The target is a cysteine peptidase family C39 domain-containing protein from Thalassolituus, possibly a single domain of it: MKWIYSLLLVVSMTVMTASADNAELESSGCAHMLATLLNERVGQTLTEADAFWLLLLNGDVQKIAESNGFSLMDIRLAAKAVGVEARAYRSDDLLLDLAERTRVQNDGPYLLLQDRTDGADRFMLYDGEEEGYVWLRDPFAGKVRVPASEFNGLFVPYVVIIEEQSPGFSGL

The starting design is a 68-residue minibinder: SERERRAEFVARLERRIARIGETLERAGASREARELFEEFAREFLRRLRRAVDEGDDEGLDFFERFAR

Structure prediction before any mutation:
Amino acid sequence: MKWIYSLLLVVSMTVMTASADNAELESSGCAHMLATLLNERVGQTLTEADAFWLLLLNGDVQKIAESNGFSLMDIRLAAKAVGVEARAYRSDDLLLDLAERTRVQNDGPYLLLQDRTDGADRFMLYDGEEEGYVWLRDPFAGKVRVPASEFNGLFVPYVVIIEEQSPGFSGL
Amino acid sequence: SERERRAEFVARLERRIARIGETLERAGASREARELFEEFAREFLRRLRRAVDEGDDEGLDFFERFAR
């Protein structure tokens, strides 16, 4: 199982870096969630390390280093490098808008940003709403859920959606 | 030639990665973050060179996107 040791080493070093300094580039889970999103939506076979390099090689490295994190623009440029259009939309009611988008277009999962009070960003995926809960993927904890009544307050009012053709979402 | 194109692509990507490393140092990245970056860079370049050596056209098309 040689690949297991290589994967465990990469994950362990990423976690050690994140736990040692909350300003580390991977503490937000951006690379992990972007790889997951691209793999599921467009059939890519990206590792977390591949998405990390897409973000660094196509993004604004000076700004990334200064802010200790990836921006929505870095995500859009990384997706563009693999031929995928990703767009950020503002929503004043994420719960309502994402439930409607799932029902009408069914083009998820959707990428969300949690601006934590300790200053460390956290990227997560929205997987849908069921029985009063929103289902999410946390880059470190995996599949999690939150009560729908609490969902809007946990995230910044933006969502990133993968669009392979002309944009159809008109939220702004 | 195809071999020359692939060699130039590898050299270009290695230079870009070196410049990213310099930017991280100037921005004050911790020693631990710089060591992690260096390990990721070695593994990434190893995968790239393996794809070149094996003539893996699908893998090379993927890696060429990183050179934009």
């Amino acid at each position: 199982m040689k690949w297991i040791y290589s994967l465990l080493l990469v994950v362990s070093m990423t976690v050690m870096t994140a736990s040692a300094d909350n300003a580390e580039l991977e503490s937000s889970g951006c690379a992990h969630m972007l790889a997951t999103l691209l793999n599921e939506r467009v059939g890519q076979t990206l590792t977390e390390a591949d998405a990390f390099w897409l973000l660094l090689l196509n993004g604004d490295v000076q700004k990334i280093a200064e802010s200790n994190g990836f921006s929505l623009m870095d995500i859009r440029l990384a997706a563009k490098a693999v031929g995928v259009e990703a767009r950020a939309y503002r929503s004043d009611d994420l719960l309502l808008d994402l439930a409607e988008r799932t029902r009408v277009q069914n083009d998820g999962p959707y990428l969300l940003l949690q601006d934590r009070t300790d200053g460390a960003d956290r990227f997560m995926l929205y997987d849908g709403e069921e029985e009063g809960y929103v289902w999410l993927r946390d880059p470190f904890a995996g599949k999690v859920r939150v009560p729908a009544s609490e969902f809007n307050g946990l995230f910044v009012p933006y969502v990133v959606i993968i669009e392979e053709q002309s944009p159809g979402f008109s939220g702004l | 030639s195809e071999r020359e194109r692939r060699a130039e692509f590898v050299a270009r990507l290695e230079r870009r990665i070196a410049r990213i490393g310099e930017t991280l140092e100037r921005a004050g990245a911790s020693r631990e973050a710089r060591e992690l970056f260096e390990e990721f860079a070695r593994e990434f370049l190893r995968r790239l060179r393996r794809a070149v050596d094996e003539g893996d056209d699908e893998g090379l098309d993927f890696f060429e996107r990183f050179a934009r």

The site is largely helical and centers on target W53 and L57. Binder helix 1 lies along target L56, L57, V61 and Q62 and reaches W53. Helix 2 gathers F37, F40, A41 and F44 around that tryptophan, while its R47 forms a salt bridge with target D50. Helix 3 covers target L46, D50, L54 and V82. None of these binders has been made or tested, so all structures and binding effects are computed. Each variant is built on the current lead, initially the starting design.

## Variant 1: I20H, L24N, R65N, F66Y

For the variant with I20H, L24N, R65N and F66Y, predicted affinity falls relative to the current lead. No reliable pose emerges. In the lead, I20 packs against target L56, L57 and V61, L24 grazes L25 and A65, R65 rests on V82, and F66 covers D50, W53, L54 and L57. Polar groups may suit these mostly nonpolar surfaces poorly, but no single change can be blamed.

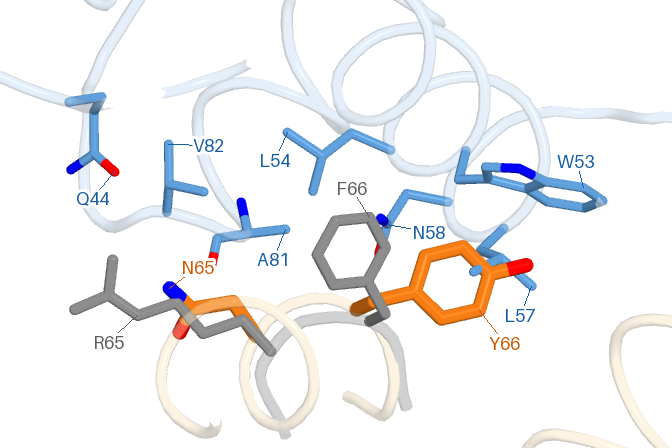
F66Y and R65N overlaid on the earlier pose near target W53, L54, L57 and V82, with old side chains gray, new ones orange and target residues blue. Here and below, any dashes link polar atoms that lie close in one sampled model; a bond that most other predictions lack is treated as absent in the text.

## Variant 2: T23H

As long as T23H is included, the binder is expected to underperform the current lead. T23 sits against target V61 and Q62, whereas the histidine variant cannot be placed with confidence. The ring may be too bulky for this part of helix 1.

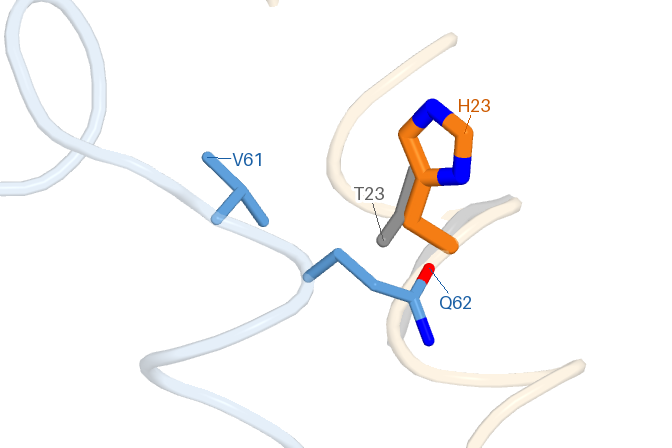
T23H overlaid on the earlier pose, beside target V61 and Q62.

## Variant 3: R16S, F44V

The modelled interaction of the variant with R16S and F44V loses strength against the current lead. Its pose is uncertain. R16 hydrogen-bonds to the backbone of target L57 and packs on that residue, while F44 packs on target W53. Both replacements are shorter, and either could fall short of its partner.

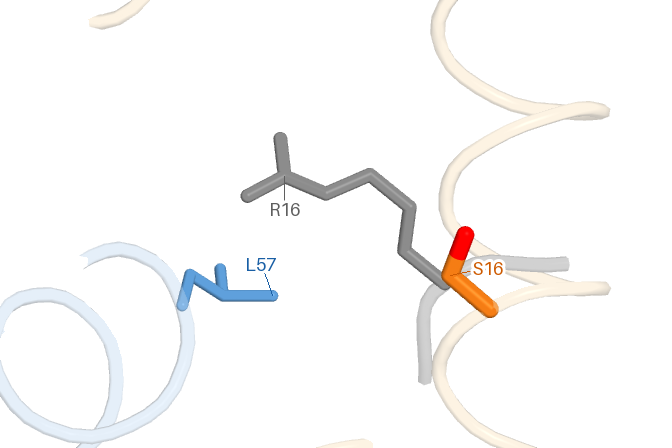
R16S overlaid on the earlier pose, beside target L57.

## Variant 4: L13V

In this model, L13V appears to leave the binder worse at binding the target. L13 packs against target L57, and with valine no dependable pose is found. Valine stays nonpolar but is shorter and less favorable in a helix, so reach or helix stability may suffer.

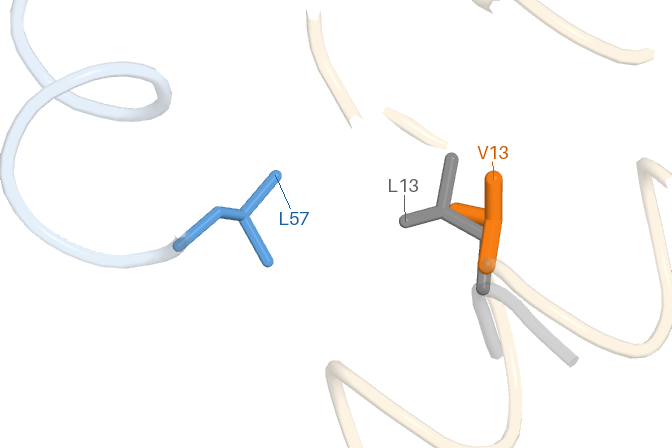
L13V beside target L57.

## Variant 5: A27I

With A27I introduced, predicted affinity falls. A27, late in helix 1, only brushes target Q62 and A65, and the variant has no well-defined pose. A larger, branched side chain may crowd the approach to this target helix.

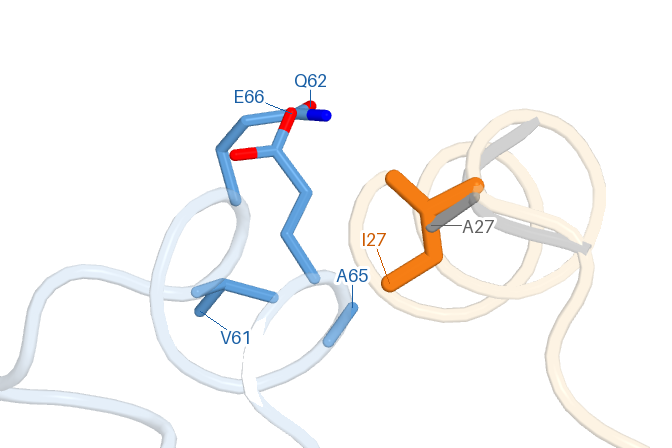
A27I overlaid on the earlier pose, facing target V61, Q62, A65 and E66.

## Variant 6: R65L, F66L

Consider R65L with F66L. Relative to the current lead, predicted affinity is raised, and this variant becomes the lead. L65 keeps the contact with target V82, a natural partner for a nonpolar side chain. L66 retains only target L54 from the broad footprint of F66, but the binder shifts and the backbone at 66 hydrogen-bonds to target N58. Helix 3 may be better seated, though the contributions of the two leucines cannot be separated.

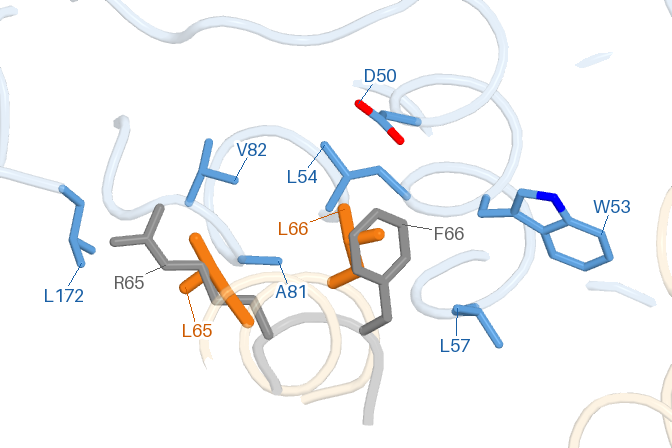
R65L and F66L near target W53, L54, L57 and V82.

## Variant 7: L13F, F62D

For the variant with L13F and F62D, computed affinity drops below that of the current lead. The pose moves, and F13 only skims target L57, on which L13 packed. F62 lay against target L46 and D50, while D62 holds no lasting contact. Looser packing at 13 or a negative charge near target D50 could be responsible.

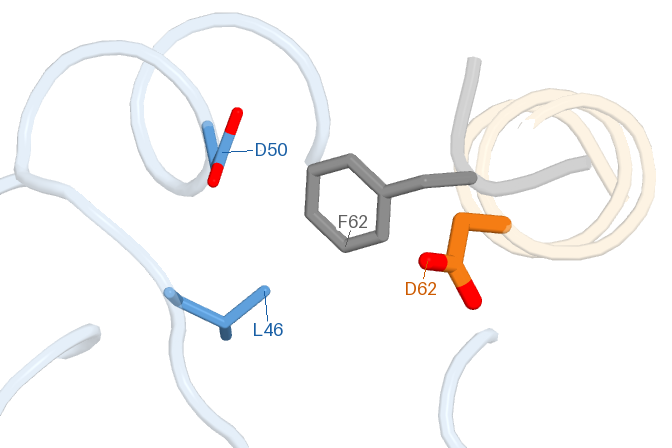
F62D near target L46 and D50.

## Variant 8: R16I

With R16I included, the binder is predicted to bind less well than the current lead. Isoleucine cannot supply the side-chain hydrogen bond to the backbone of target L57, and it hardly reaches that residue. The binder repositions and its R68 gains a hydrogen bond to the backbone of target A81, which apparently does not compensate. Together with variant 3, this suggests that position 16 needs a long hydrogen-bond donor.

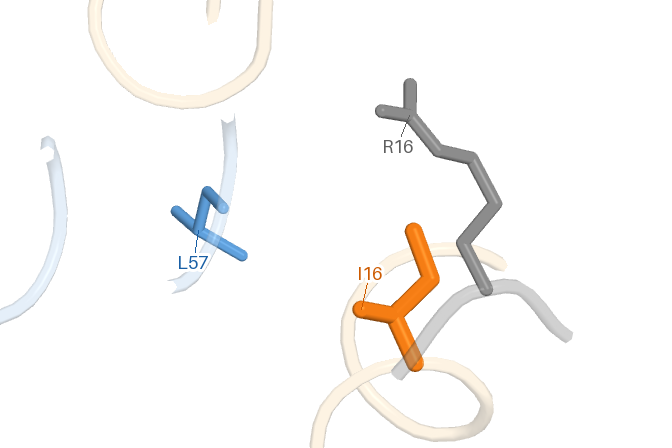
R16I beside target L57.

## Variant 9: A33P, F44H

The variant with A33P and F44H makes a modelled interaction far weaker than the current lead's. No trustworthy pose remains. A33 lightly touches target N22, and F44 packs on target W53. Proline may distort helix 2, and histidine offers the tryptophan a smaller, more polar ring. Either or both could contribute.

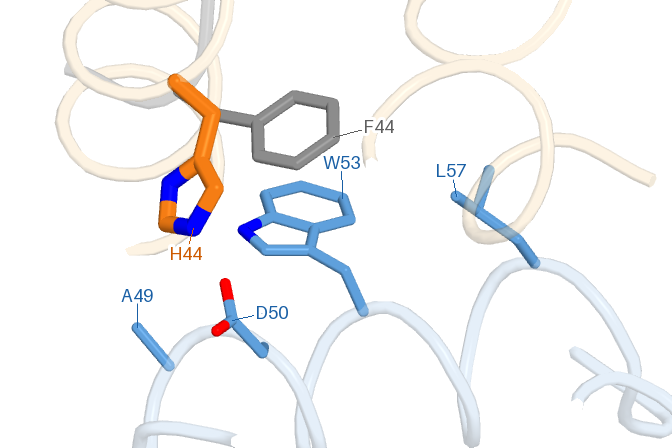
F44H overlaid on the earlier pose, near target A49, D50, W53 and L57.

## Variant 10: F40E

In this model, F40E appears to leave the binder better at binding the target, and it is carried forward. F40 packed on target F52 and W53, while E40 packs on F52 alone in a shifted pose. The methylene groups of glutamate can lie against a ring with the charge pointing away, but the contacts do not explain the gain.

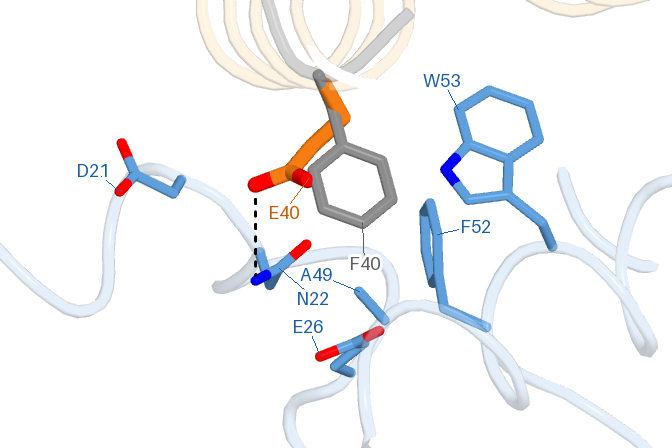
F40E near target N22, E26, F52 and W53.

## Variant 11: L36H

With L36H introduced, predicted affinity rises, giving a new lead. L36 had no persistent contact, whereas H36 packs against target A23, E26 and F52. Binder L24 also settles onto target V61, and binder A33 onto target L25. A polar ring plausibly suits this mixed acidic and aromatic patch, widening the interface.

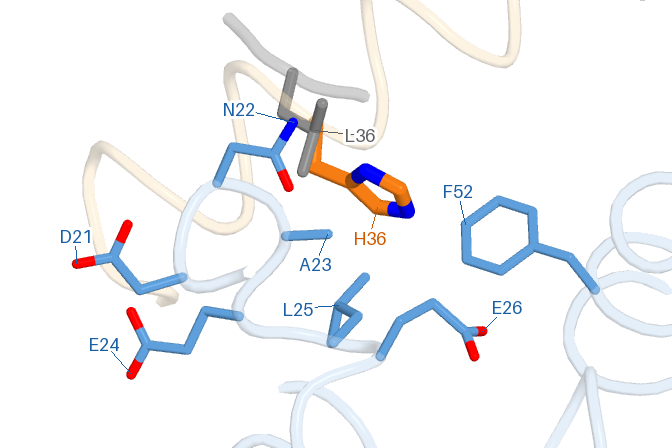
L36H beside target A23, L25, E26 and F52.

## Variant 12: I17V

Consider I17V. Predicted affinity is neither appreciably raised nor lowered, so the current lead stays. Valine packs on target W53 as isoleucine does, suggesting that the extra carbon adds little.

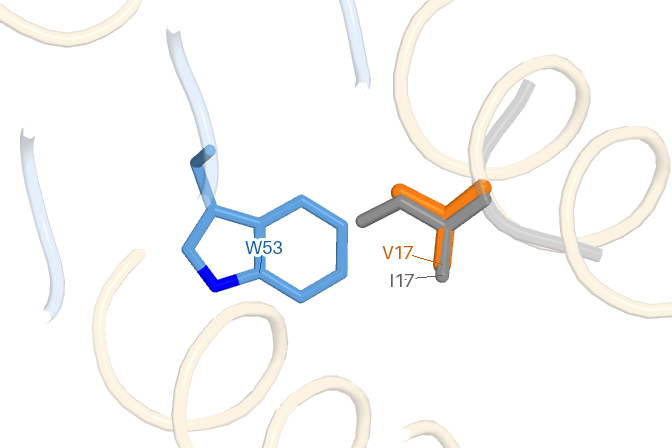
I17V beside target W53.

## Variant 13: L24F, R31E, E32G, F62T

For the variant with L24F, R31E, E32G and F62T, predicted affinity rises, and all four changes enter the lead. F24 keeps the contacts of L24 with target V61 and A65 and adds L25 and L56, spanning a nonpolar patch. G32 removes a negative charge that lay close to target E24. Position 31 makes no steady contact before or after, and T62 gives up the packing of F62 on target L46 and D50, merely grazing D50.

Nearby, binder A27 now packs on target A65, while binder S30 makes a backbone hydrogen bond to target N68 and binder A33 packs against it. Fuller packing and reduced repulsion are plausible causes, but neither is isolated.

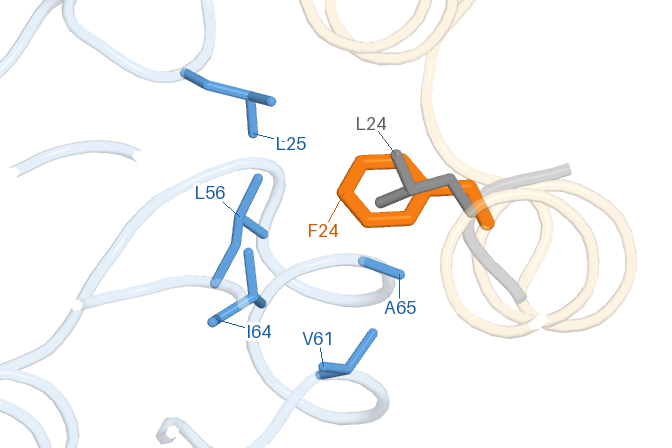
L24F among target L25, L56, V61, I64 and A65.

## Variant 14: L66Y

With L66Y included, the binder is expected to track the current lead closely, and the change is not kept. Y66 preserves the packing on target D50 and L54 and the backbone hydrogen bond to N58. It also reaches target L46, but binder L65 loses target V82, so the effects may cancel.

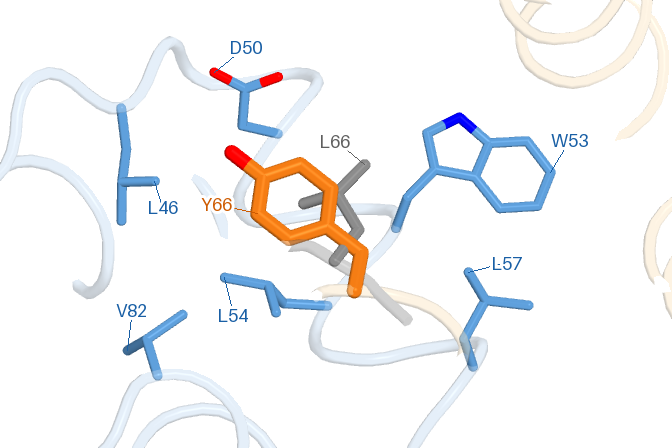
L66Y near target L46, D50, L54 and V82.

## Variant 15: F44Y

The modelled interaction of the F44Y variant keeps about the strength of the current lead, which is retained. Either ring packs on target W53, so the added hydroxyl seems tolerated. In helix 3, L65 trades target V82 for G171, and L66 gains target L46 but loses its hydrogen bond to N58.

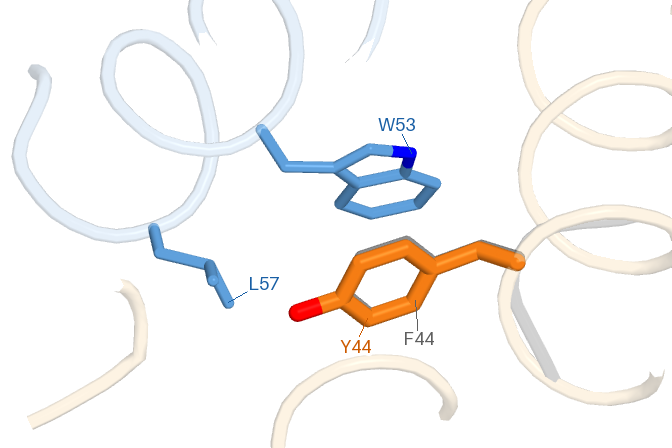
F44Y beside target W53 and L57.

## Variant 16: A27Y, A29L, A41I, F44M

In this model, A27Y, A29L, A41I and F44M together appear to leave the binder worse at binding the target. Y27 keeps target A65, adds Q62 and E66, and hydrogen-bonds to Q62. L29 packs on target N68, whereas A29 packed on A65. I41 and M44 both stay on target W53.

Binder F24, H36 and F37 pick up contacts, but binder S30 loses its hydrogen bonds to target E24 and N68. Bulk at 27 or 29 may displace the S30 loop, although the changes facing W53 could also matter.

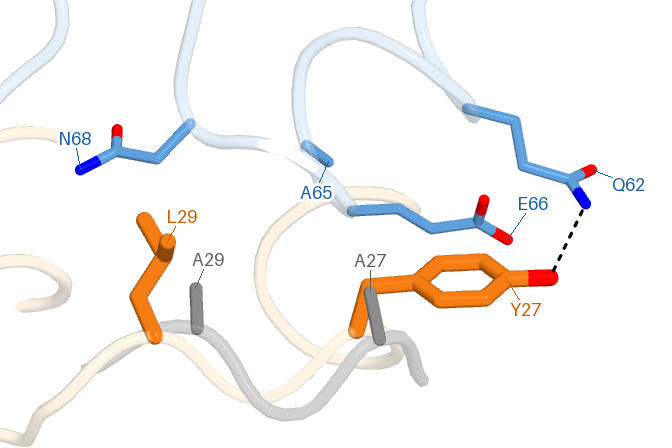
A27Y and A29L near target Q62, A65, E66 and N68, with the old binder overlaid on the new pose.

## Variant 17: E35Y

With E35Y introduced, predicted affinity holds roughly steady, and the lead is unchanged. E35 only brushes target N22, and Y35 finds no stable partner. This position probably lies outside the working interface.

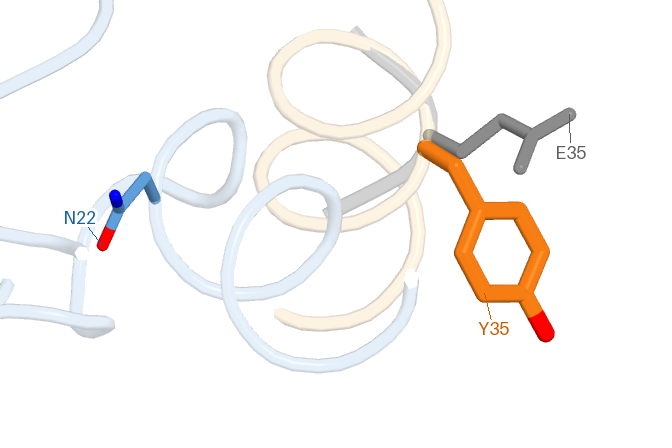
E35Y near target N22.

## Variant 18: F37A, E40V

Consider F37A with E40V. Predicted affinity is sharply lowered relative to the current lead. F37 packed on target W53 and L56, and alanine keeps neither contact, while V40 lies on target F52 and W53 as E40 does in the lead. Binder S30 loses hydrogen bonds to target E24 and N68, and binder A33 leaves N68. The missing ring at 37 is the likelier cause, though it is not tested alone.

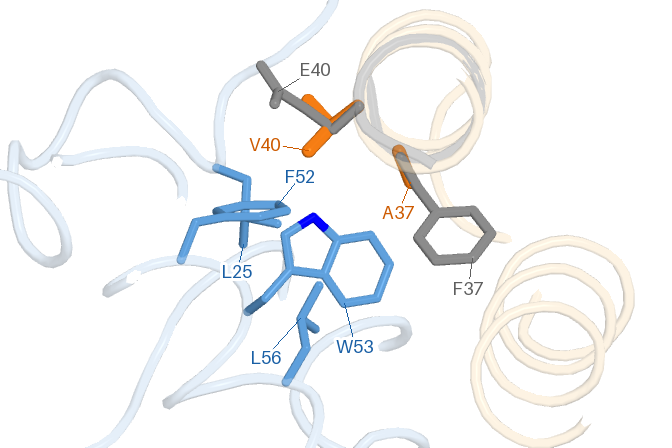
F37A and E40V near target L25, F52, W53 and L56.

## Final design and target preferences

The best design overall is variant 13: SERERRAEFVARLERRIARIGETFERAGASEGAREHFEEEAREFLRRLRRAVDEGDDEGLDTFELLAR

It carries L24F, R31E, E32G, L36H, F40E, F62T, R65L and F66L. Its interface is confidently modelled, and its predicted binding is far better than that of the starting design.

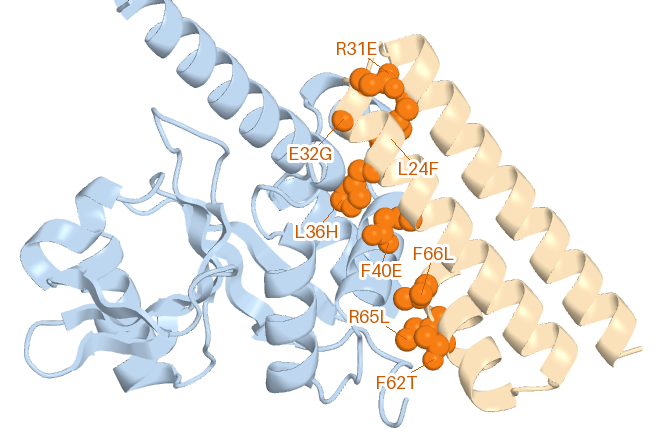
The final complex, with the target pale blue, the binder pale orange and side chains that differ from the start as orange spheres.

The predictions favor a nonpolar core around target W53, L56, L57 and V61, supplied by binder L13, I20, F24, F37 and A41, with isoleucine or valine at 17 and phenylalanine or tyrosine at 44. Glutamate is preferred to phenylalanine at 40, and histidine to leucine at 36, both beside target F52. Helix 3 does well with leucine at 65 and leucine or tyrosine at 66.

Polar contacts frame this core: binder R16 to the backbone of target L57, R47 to target D50, S30 to target E24 and N68, H36 to the backbone of target L25, and the backbone at 66 to target N58.

The predictions disfavor shortening L13, replacing R16 with a nonpolar residue, and adding bulk at 23 or 27. Evidence from combined changes also suggests avoiding a small residue at 37, proline in helix 2, and acidic side chains close to target E24 or D50.